# Substitutions in a helical minibinder against Immunity protein 22

A phenylalanine on a helix of the bacterial target, Immunity protein 22, offered an aromatic surface beside a strongly acidic loop. A 78-residue minibinder was modelled against this site. All structures and binding outcomes described here were computational estimates, and none was measured.

Target sequence: MRKINDGTPDKISVWAGNTTKSFEGFSEYFEGLEDPDSDCGIHRDFGCKFIDTDFFVSYMTAERRIVPIEELCTEVGCNSLETERAIVERCREIGLHEGNVICYYGNATFTESDPDYRYNDMVFIGTFDDPRKRKTR

Starting binder sequence: YEEFLEEFERLLEELKKVLPNPEDYEREFRREFEEVQEEAEAGEEPEEYIRLEFRQVLSKVRNEIWKLQLRQRYARNQ

The two are predicted to dock like this:
Amino acid sequence: MRKINDGTPDKISVWAGNTTKSFEGFSEYFEGLEDPDSDCGIHRDFGCKFIDTDFFVSYMTAERRIVPIEELCTEVGCNSLETERAIVERCREIGLHEGNVICYYGNATFTESDPDYRYNDMVFIGTFDDPRKRKTR
Amino acid sequence: YEEFLEEFERLLEELKKVLPNPEDYEREFRREFEEVQEEAEAGEEPEEYIRLEFRQVLSKVRNEIWKLQLRQRYARNQ
């Protein structure tokens, strides 16, 4: 029921949360994500065999410091401030006001069936429009 | 903008730790960073836009470091 779709231009999917795992422990979830035979944690949770690291990024704050969600969202490599603001607003709507980990998948949409499910201590924030164009003003 | 330069240099030092031959990556990332600096010096774009572009370059470097580290860890466990 959880399903990633990684062929959807102009979309970005975002997860964020709070972890007590070490950097190494947090990273184990992603080890082998480009290898279809690895069956790593993210493969199981996303229902896929391949995550493209040209589009997928994971970030943990220095020393796992908890920071305001507005600050955490600046680490998303989105194409516009409008998209960044939409991500922040969604975090606020679901009650996520601070965190120490965030990840995102460009050109991807994500469908979840259980809103209480945690993805490596993160919650699914949403899928957002993120068109590739230079913003002015 | 000096904070972006400080972070950029820090990230390049981290990149050198994970690559035996970082010269091509460093050259390309510096070119991208310098393009944003030139745009900032021209003064024709809003500050918010310039800051976003700096963050995009930093994100690219950070992502490259992350995926290289991830690949190295996975290879060790094979």
């Amino acid at each position: 029921m959880r399903k990633i779709n990684d062929g959807t231009p102009d979309k970005i999917s975002v997860w964020a949360g709070n972890t007590t795992k070490s950097f190494e422990g947090f990273s184990e979830y992603f080890e082998g994500l480009e290898d279809p035979d690895s069956d790593c944690g993210i493969h199981r949770d996303f229902g896929c065999k391949f995550i493209d690291t040209d589009f997928f990024v994971s970030y943990m704050t220095a020393e796992r410091r908890i920071v305001p969600i507005e600050e955490l969202c600046t680490e998303v490599g989105c194409n516009s401030l409008e998209t960044e603001r939409a991500i922040v607003e969604r975090c606020r709507e679901i009650g996520l006001h601070e965190g120490n980990v965030i990840c995102y998948y460009g050109n991807a949409t994500f469908t979840e069936s259980d809103p209480d499910y945690r993805y490596n201590d993160m919650v699914f924030i949403g899928t957002f429009d993120d068109p590739r164009k230079r913003k002015t003003r | 903008y000096e904070e972006f330069l400080e972070e950029f240099e820090r990230l390049l030092e981290e990149l050198k730790k994970v690559l035996p031959n970082p010269e091509d990556y460093e050259r390309e990332f510096r070119r991208e960073f310098e393009e944003v600096q030139e745009e900032a010096e021209a003064g024709e774009e809003p500050e918010e836009y310039i800051r976003l572009e700096f963050r995009q370059v930093l994100s690219k470097v950070r992502n490259e470091i992350w995926k290289l580290q991830l690949r190295q860890r996975y290879a060790r466990n094979q």

The binder met the target through its third helix, with Trp66 and Leu70 against that phenylalanine, target Phe30. Each variant was made from and compared with the reference, meaning the best design so far. All substitutions were in the binder.

## p.Trp66Phe

When p.Trp66Phe was introduced into the starting design, predicted binding declined. Both rings lay against target Phe30, Phe56 and Ser58, so the contacts did not explain the loss. The smaller ring may have filled the space less well in this background.

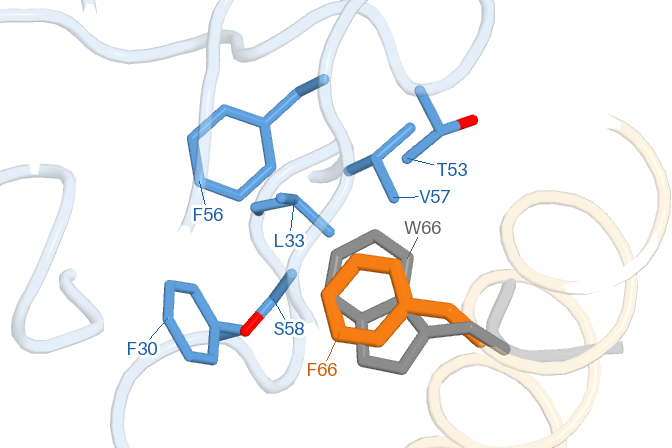
Binder p.Trp66Phe (old side chain gray, new orange) is shown with target Phe30, Phe56 and Ser58 (blue). Each close-up shows one of several predicted models, with close polar atoms joined by dashes; the text goes by what most predictions agree on, which may be fewer bonds.

## p.Glu45Met

With p.Glu45Met, computed binding came out about equal to the reference. Neither residue at this loop position held a steady target contact, although binder Tyr49 now reached target Leu81.

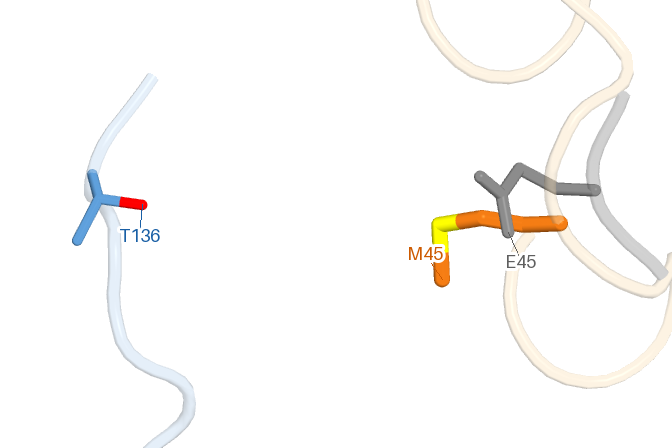
Binder p.Glu45Met is shown with target Thr136.

## p.Glu48Arg and p.Asn63Ser

No effect on affinity was expected from p.Glu48Arg with p.Asn63Ser, both in helix 3. Arg48 still touched target Leu81 but brought a like charge near target Arg85. Ser63 stayed against target Val57 and lost the hydrogen bond to the target Thr53 backbone. These apparent drawbacks were tolerated together.

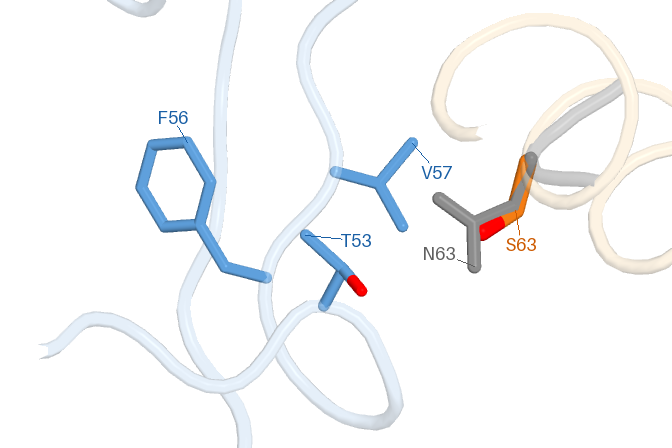
Binder p.Asn63Ser is shown with target Thr53, Phe56 and Val57.

## p.Glu53Asn and p.Arg55Ala

When p.Glu53Asn and p.Arg55Ala entered helix 3, modelled binding weakened. Binder position 53 had no steady contact before or after. Arg55 had rested on target Thr74 and formed a salt bridge with target Glu84. Alanine did neither, making it the likelier cause.

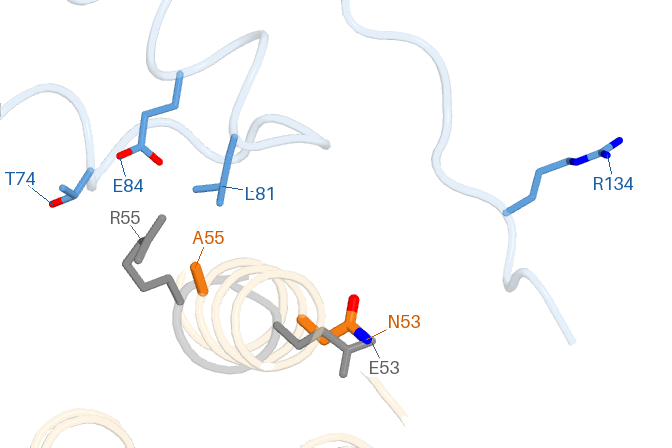
Binder p.Arg55Ala and p.Glu53Asn are shown with target Thr74, Leu81 and Glu84.

## p.Leu70Tyr and p.Arg71Phe

The predicted effect of p.Leu70Tyr with p.Arg71Phe on affinity was severely detrimental. Late in helix 3, Leu70 had nestled against target Ser27, Phe30 and Glu31, while Arg71 paired with target Glu34. The variant could not be placed reliably on the target, so crowding and lost charge pairing remained only possible explanations.

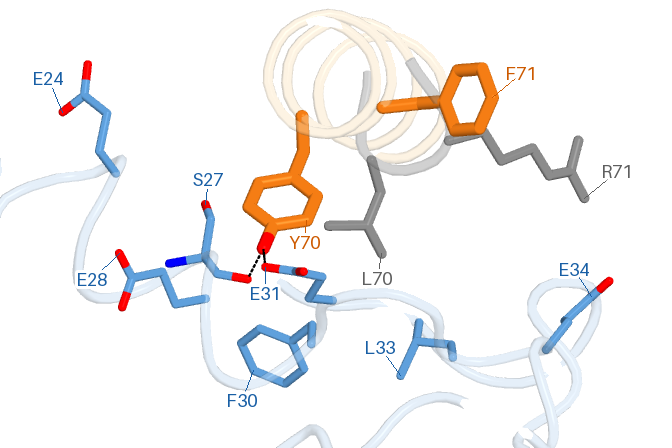
Binder p.Leu70Tyr and p.Arg71Phe are shown with target Ser27, Phe30, Glu31 and Glu34.

## p.Glu39Arg, p.Tyr49Trp and p.Leu52Pro

When p.Glu39Arg, p.Tyr49Trp and p.Leu52Pro were introduced, predicted binding fell. Binder positions 39 (helix 2) and 49 (helix 3) remained without steady contacts. Pro52 lost the leucine's packing on target Ser80, and contacts from binder Glu48 to target Leu81 and binder Gln56 to target Cys78 also disappeared. Proline lacks a backbone amide hydrogen and may have distorted helix 3.

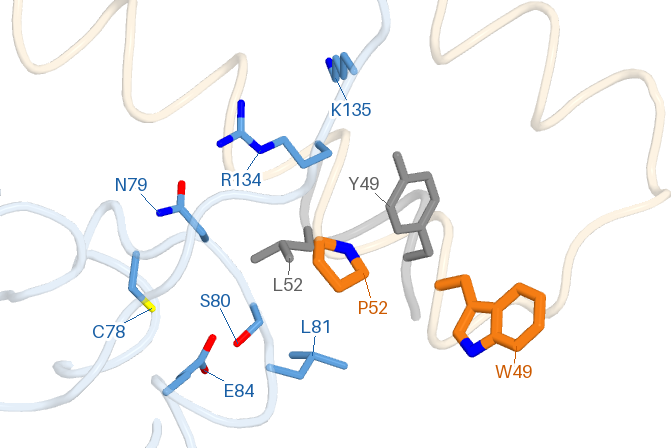
Binder p.Leu52Pro and p.Tyr49Trp are shown with target Cys78, Ser80 and Leu81.

## p.Tyr49Trp, p.Glu53Tyr and p.Leu70Met

With p.Tyr49Trp, p.Glu53Tyr and p.Leu70Met, modelled binding roughly matched the reference. Trp49 gained packing against target Ser80 and Leu81, while Tyr53 found no steady partner. Met70 retained target Ser27 but lost Phe30 and Glu31. The gain and loss may have cancelled, or each may have mattered little.

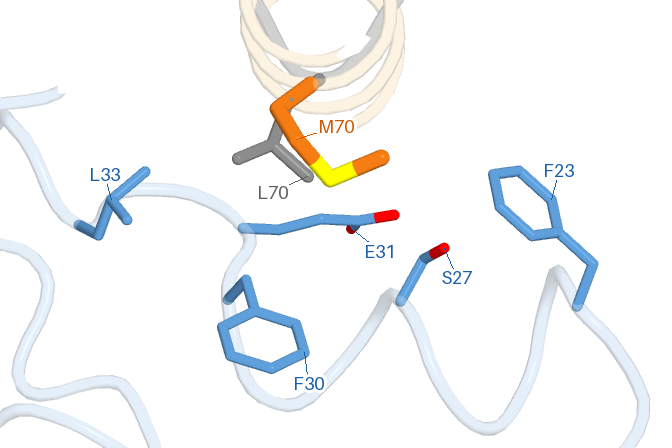
Binder p.Leu70Met is shown with target Ser27, Phe30 and Glu31.

## p.Tyr49Glu and p.Tyr74Arg

The computed effect of p.Tyr49Glu with p.Tyr74Arg on affinity was detrimental. Glu49 only grazed target Leu81. Near the end of helix 3, Tyr74 had covered target Glu31, Gly32, Asp35 and Ser38 and hydrogen-bonded to Asp35. Arg74 touched Glu31 and formed a salt bridge with Asp35, while binder Arg71 lost its bridge to target Glu34. A flat ring may have suited this acidic loop better than another positive charge.

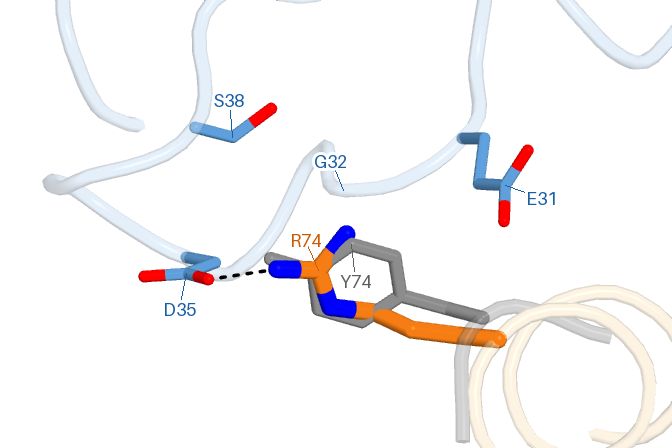
Binder p.Tyr74Arg is shown with target Glu31, Gly32, Asp35 and Ser38.

## p.Trp66His and p.Leu70Met

When p.Trp66His and p.Leu70Met were combined, predicted binding dropped sharply. Both original residues had touched target Phe30, and no trustworthy arrangement of the new complex emerged. Because Met70 had been tolerated in another combination, the smaller, more polar histidine was the stronger suspect.

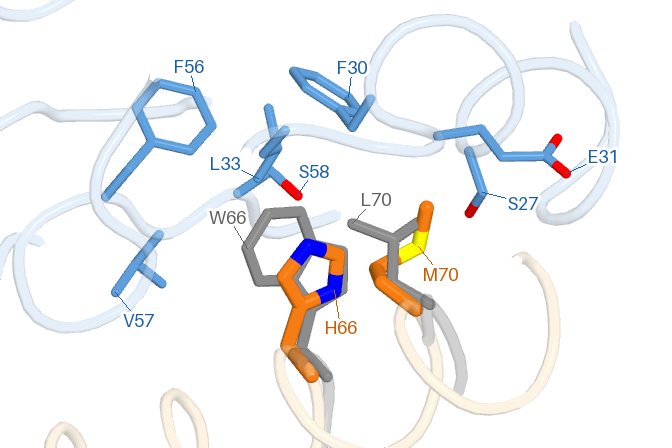
Binder p.Leu70Met and p.Trp66His are shown with target Ser27, Phe30 and Phe56.

## p.Asn63Gln

With p.Asn63Gln, computed binding stayed level with the reference. The longer amide kept the contact with target Val57 and the hydrogen bond to the target Thr53 backbone, and also bonded to the backbone of target Asp54. Such bonds replace bonds to water, which may explain the lack of gain.

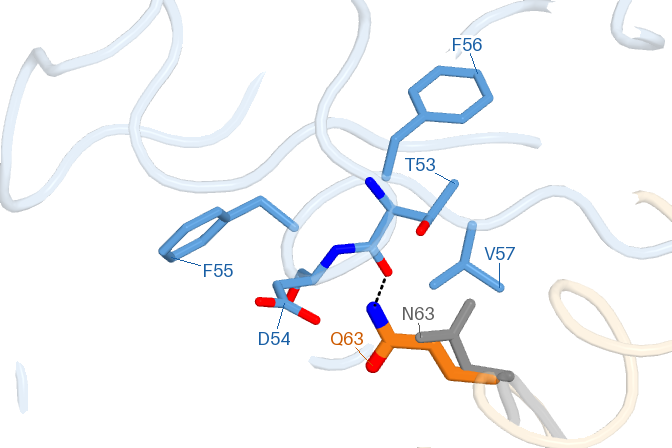
Binder p.Asn63Gln is shown with target Thr53, Asp54 and Val57.

## p.Ser59Leu and p.Arg62Met

No change in affinity was expected from p.Ser59Leu with p.Arg62Met, midway along helix 3. Leu59 exchanged a hydrogen bond to target Tyr104 for packing on target Glu75. Met62 remained against target Tyr59 but lost the salt bridge to Glu75. Added packing perhaps offset the polar losses.

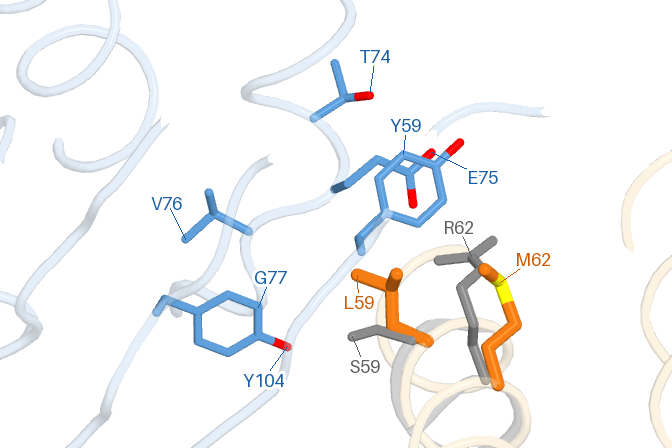
Binder p.Ser59Leu and p.Arg62Met are shown with target Tyr59, Glu75 and Tyr104.

## p.Lys67Ile

When p.Lys67Ile was introduced into helix 3, predicted binding improved. Isoleucine stayed against target Thr53 but gave up the salt bridge to target Asp54, and binder Trp66 gained a hydrogen bond to target Ser27. Exposed salt bridges often contribute little, so a less flexible, nonpolar side chain may have been worth more here. This variant replaced the starting design as the reference.

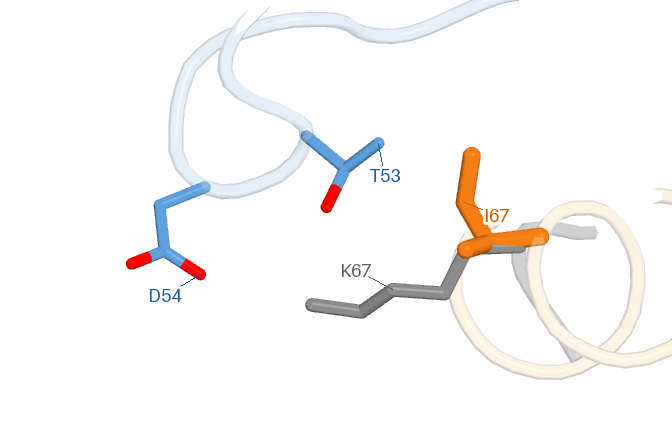
Binder p.Lys67Ile is shown with target Thr53 and Asp54.

## p.Gln72Asn

With p.Gln72Asn, modelled binding came out much like that of the new reference. Although on helix 3, neither amide engaged the target steadily, which probably made the shortening harmless.

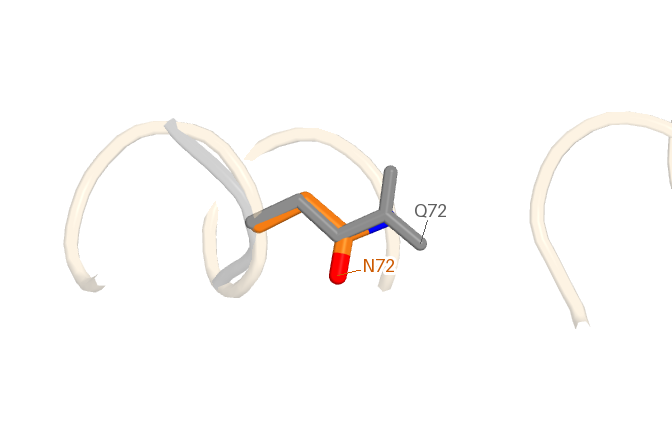
Binder p.Gln72Asn is shown, with no target residue near enough to draw.

## p.Arg10Ala

The expected effect of p.Arg10Ala on affinity was negligible. This helix 1 position lacked steady target contacts in either form. Binder Glu7 came near the like-charged target Glu75 without evident cost.

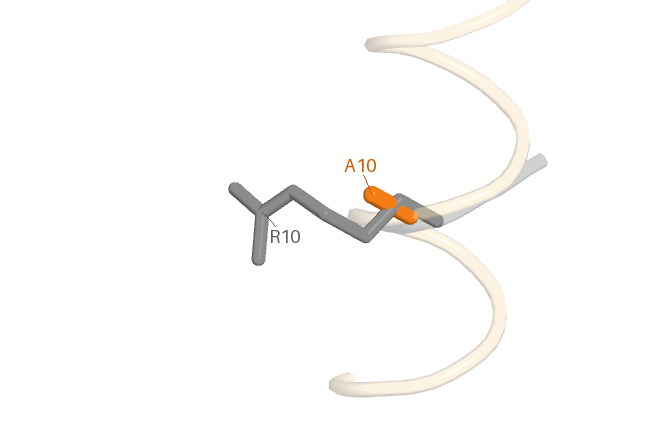
Binder p.Arg10Ala is shown, with the target too distant to appear.

## p.Ser59Val and p.Trp66Phe

When p.Ser59Val and p.Trp66Phe were introduced together, computed binding strengthened. In this reference, Ser59 had hydrogen-bonded to the target Val76 backbone. Valine instead fitted among target Val57, Glu75, Val76 and Gly77. Binder Gln56 gained hydrogen bonds to target Gly77 and Asn79, while binder Glu48 lost a salt bridge to target Arg85.

Phe66 retained target Phe23 and Ser58 but lost the tryptophan's contacts with Ser27, Phe30 and Phe56. Since p.Trp66Phe alone had been unfavorable, valine plausibly drove the gain, although Ile67 might have changed what suited position 66. Both substitutions were carried forward.

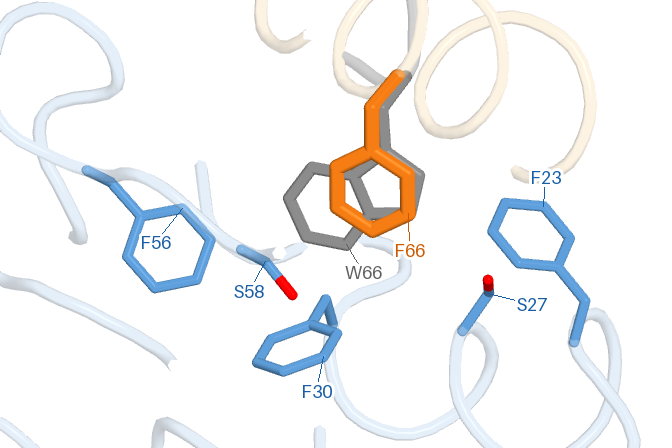
Binder p.Trp66Phe is shown with target Phe23, Phe30, Phe56 and Ser58.

## p.Glu45Leu, p.Tyr49Glu and p.Arg55Lys

With p.Glu45Leu, p.Tyr49Glu and p.Arg55Lys, predicted binding came out stronger than for the reference. Binder position 45 still had no steady contact, and position 49 went from brushing target Arg134 to brushing target Leu81 and Lys133. Whereas Arg55 had paired with target Glu84, Lys55 lay along target Thr74 and Glu75 and formed a salt bridge with the latter. This new pairing was the likeliest explanation, but it was not tested alone. All three substitutions were retained.

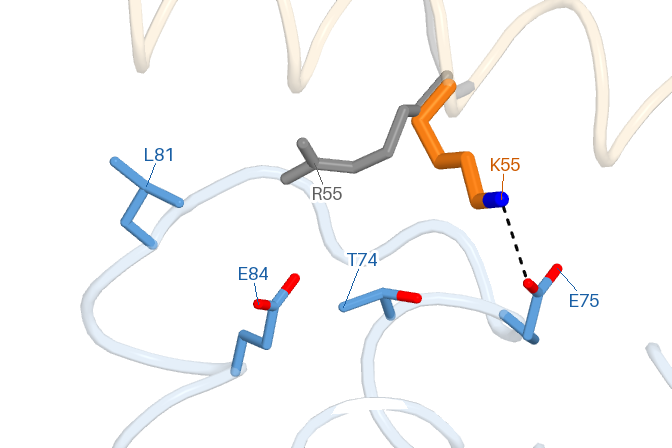
Binder p.Arg55Lys is shown with target Thr74, Glu75 and Glu84.

## p.Glu39Leu

No effect on affinity was predicted for p.Glu39Leu. The glutamate in helix 2 had made no steady contact, and leucine merely skimmed target Lys135. The reference was kept.

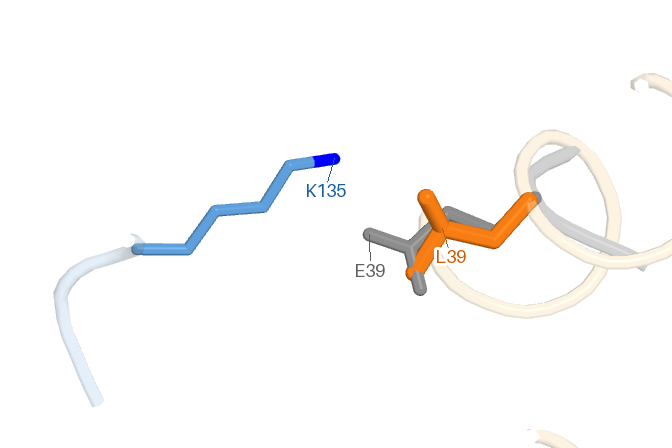
Binder p.Glu39Leu is shown with target Lys135.

## The resulting design and the target's preferences

The best design carried p.Glu45Leu, p.Tyr49Glu, p.Arg55Lys, p.Ser59Val, p.Trp66Phe and p.Lys67Ile. It was predicted to bind far better than the starting design, with a confidently modelled interface.

Final binder sequence: YEEFLEEFERLLEELKKVLPNPEDYEREFRREFEEVQEEAEAGELPEEEIRLEFKQVLVKVRNEIFILQLRQRYARNQ

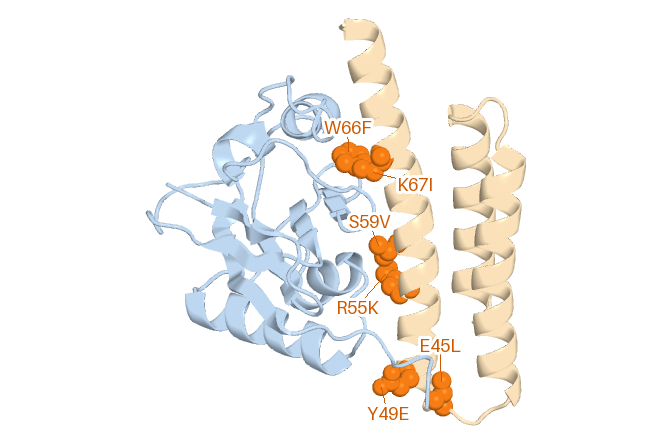
The final complex is shown with the target pale blue, the binder pale orange and the side chains that differ from the start as orange spheres.

The predictions favored an interface carried by one helix with a largely nonpolar center. That meant a compact valine at binder position 59, isoleucine at 67, leucine at 70 and a hydrophobic aromatic ring at 66, where phenylalanine touched target Phe23, Phe30 and Ser58 in the final model. Leu52 covered target Ser80 and Leu81 at one end, and Tyr74 lay over the acidic loop at the other.

Around this center, the favored design paired binder Lys55 and Arg62 with target Glu75, binder Arg71 with target Glu34, and binder Arg73 with target Glu31. Amides at binder positions 56 and 63 bonded to the target backbone, although 63 tolerated other polar residues. Single substitutions outside the contact face changed little.

The predictions argued against proline at binder position 52, alanine at 55, histidine at 66, aromatic rings at both 70 and 71, and arginine at 74, although each of these cautions rested on a variant with more than one substitution.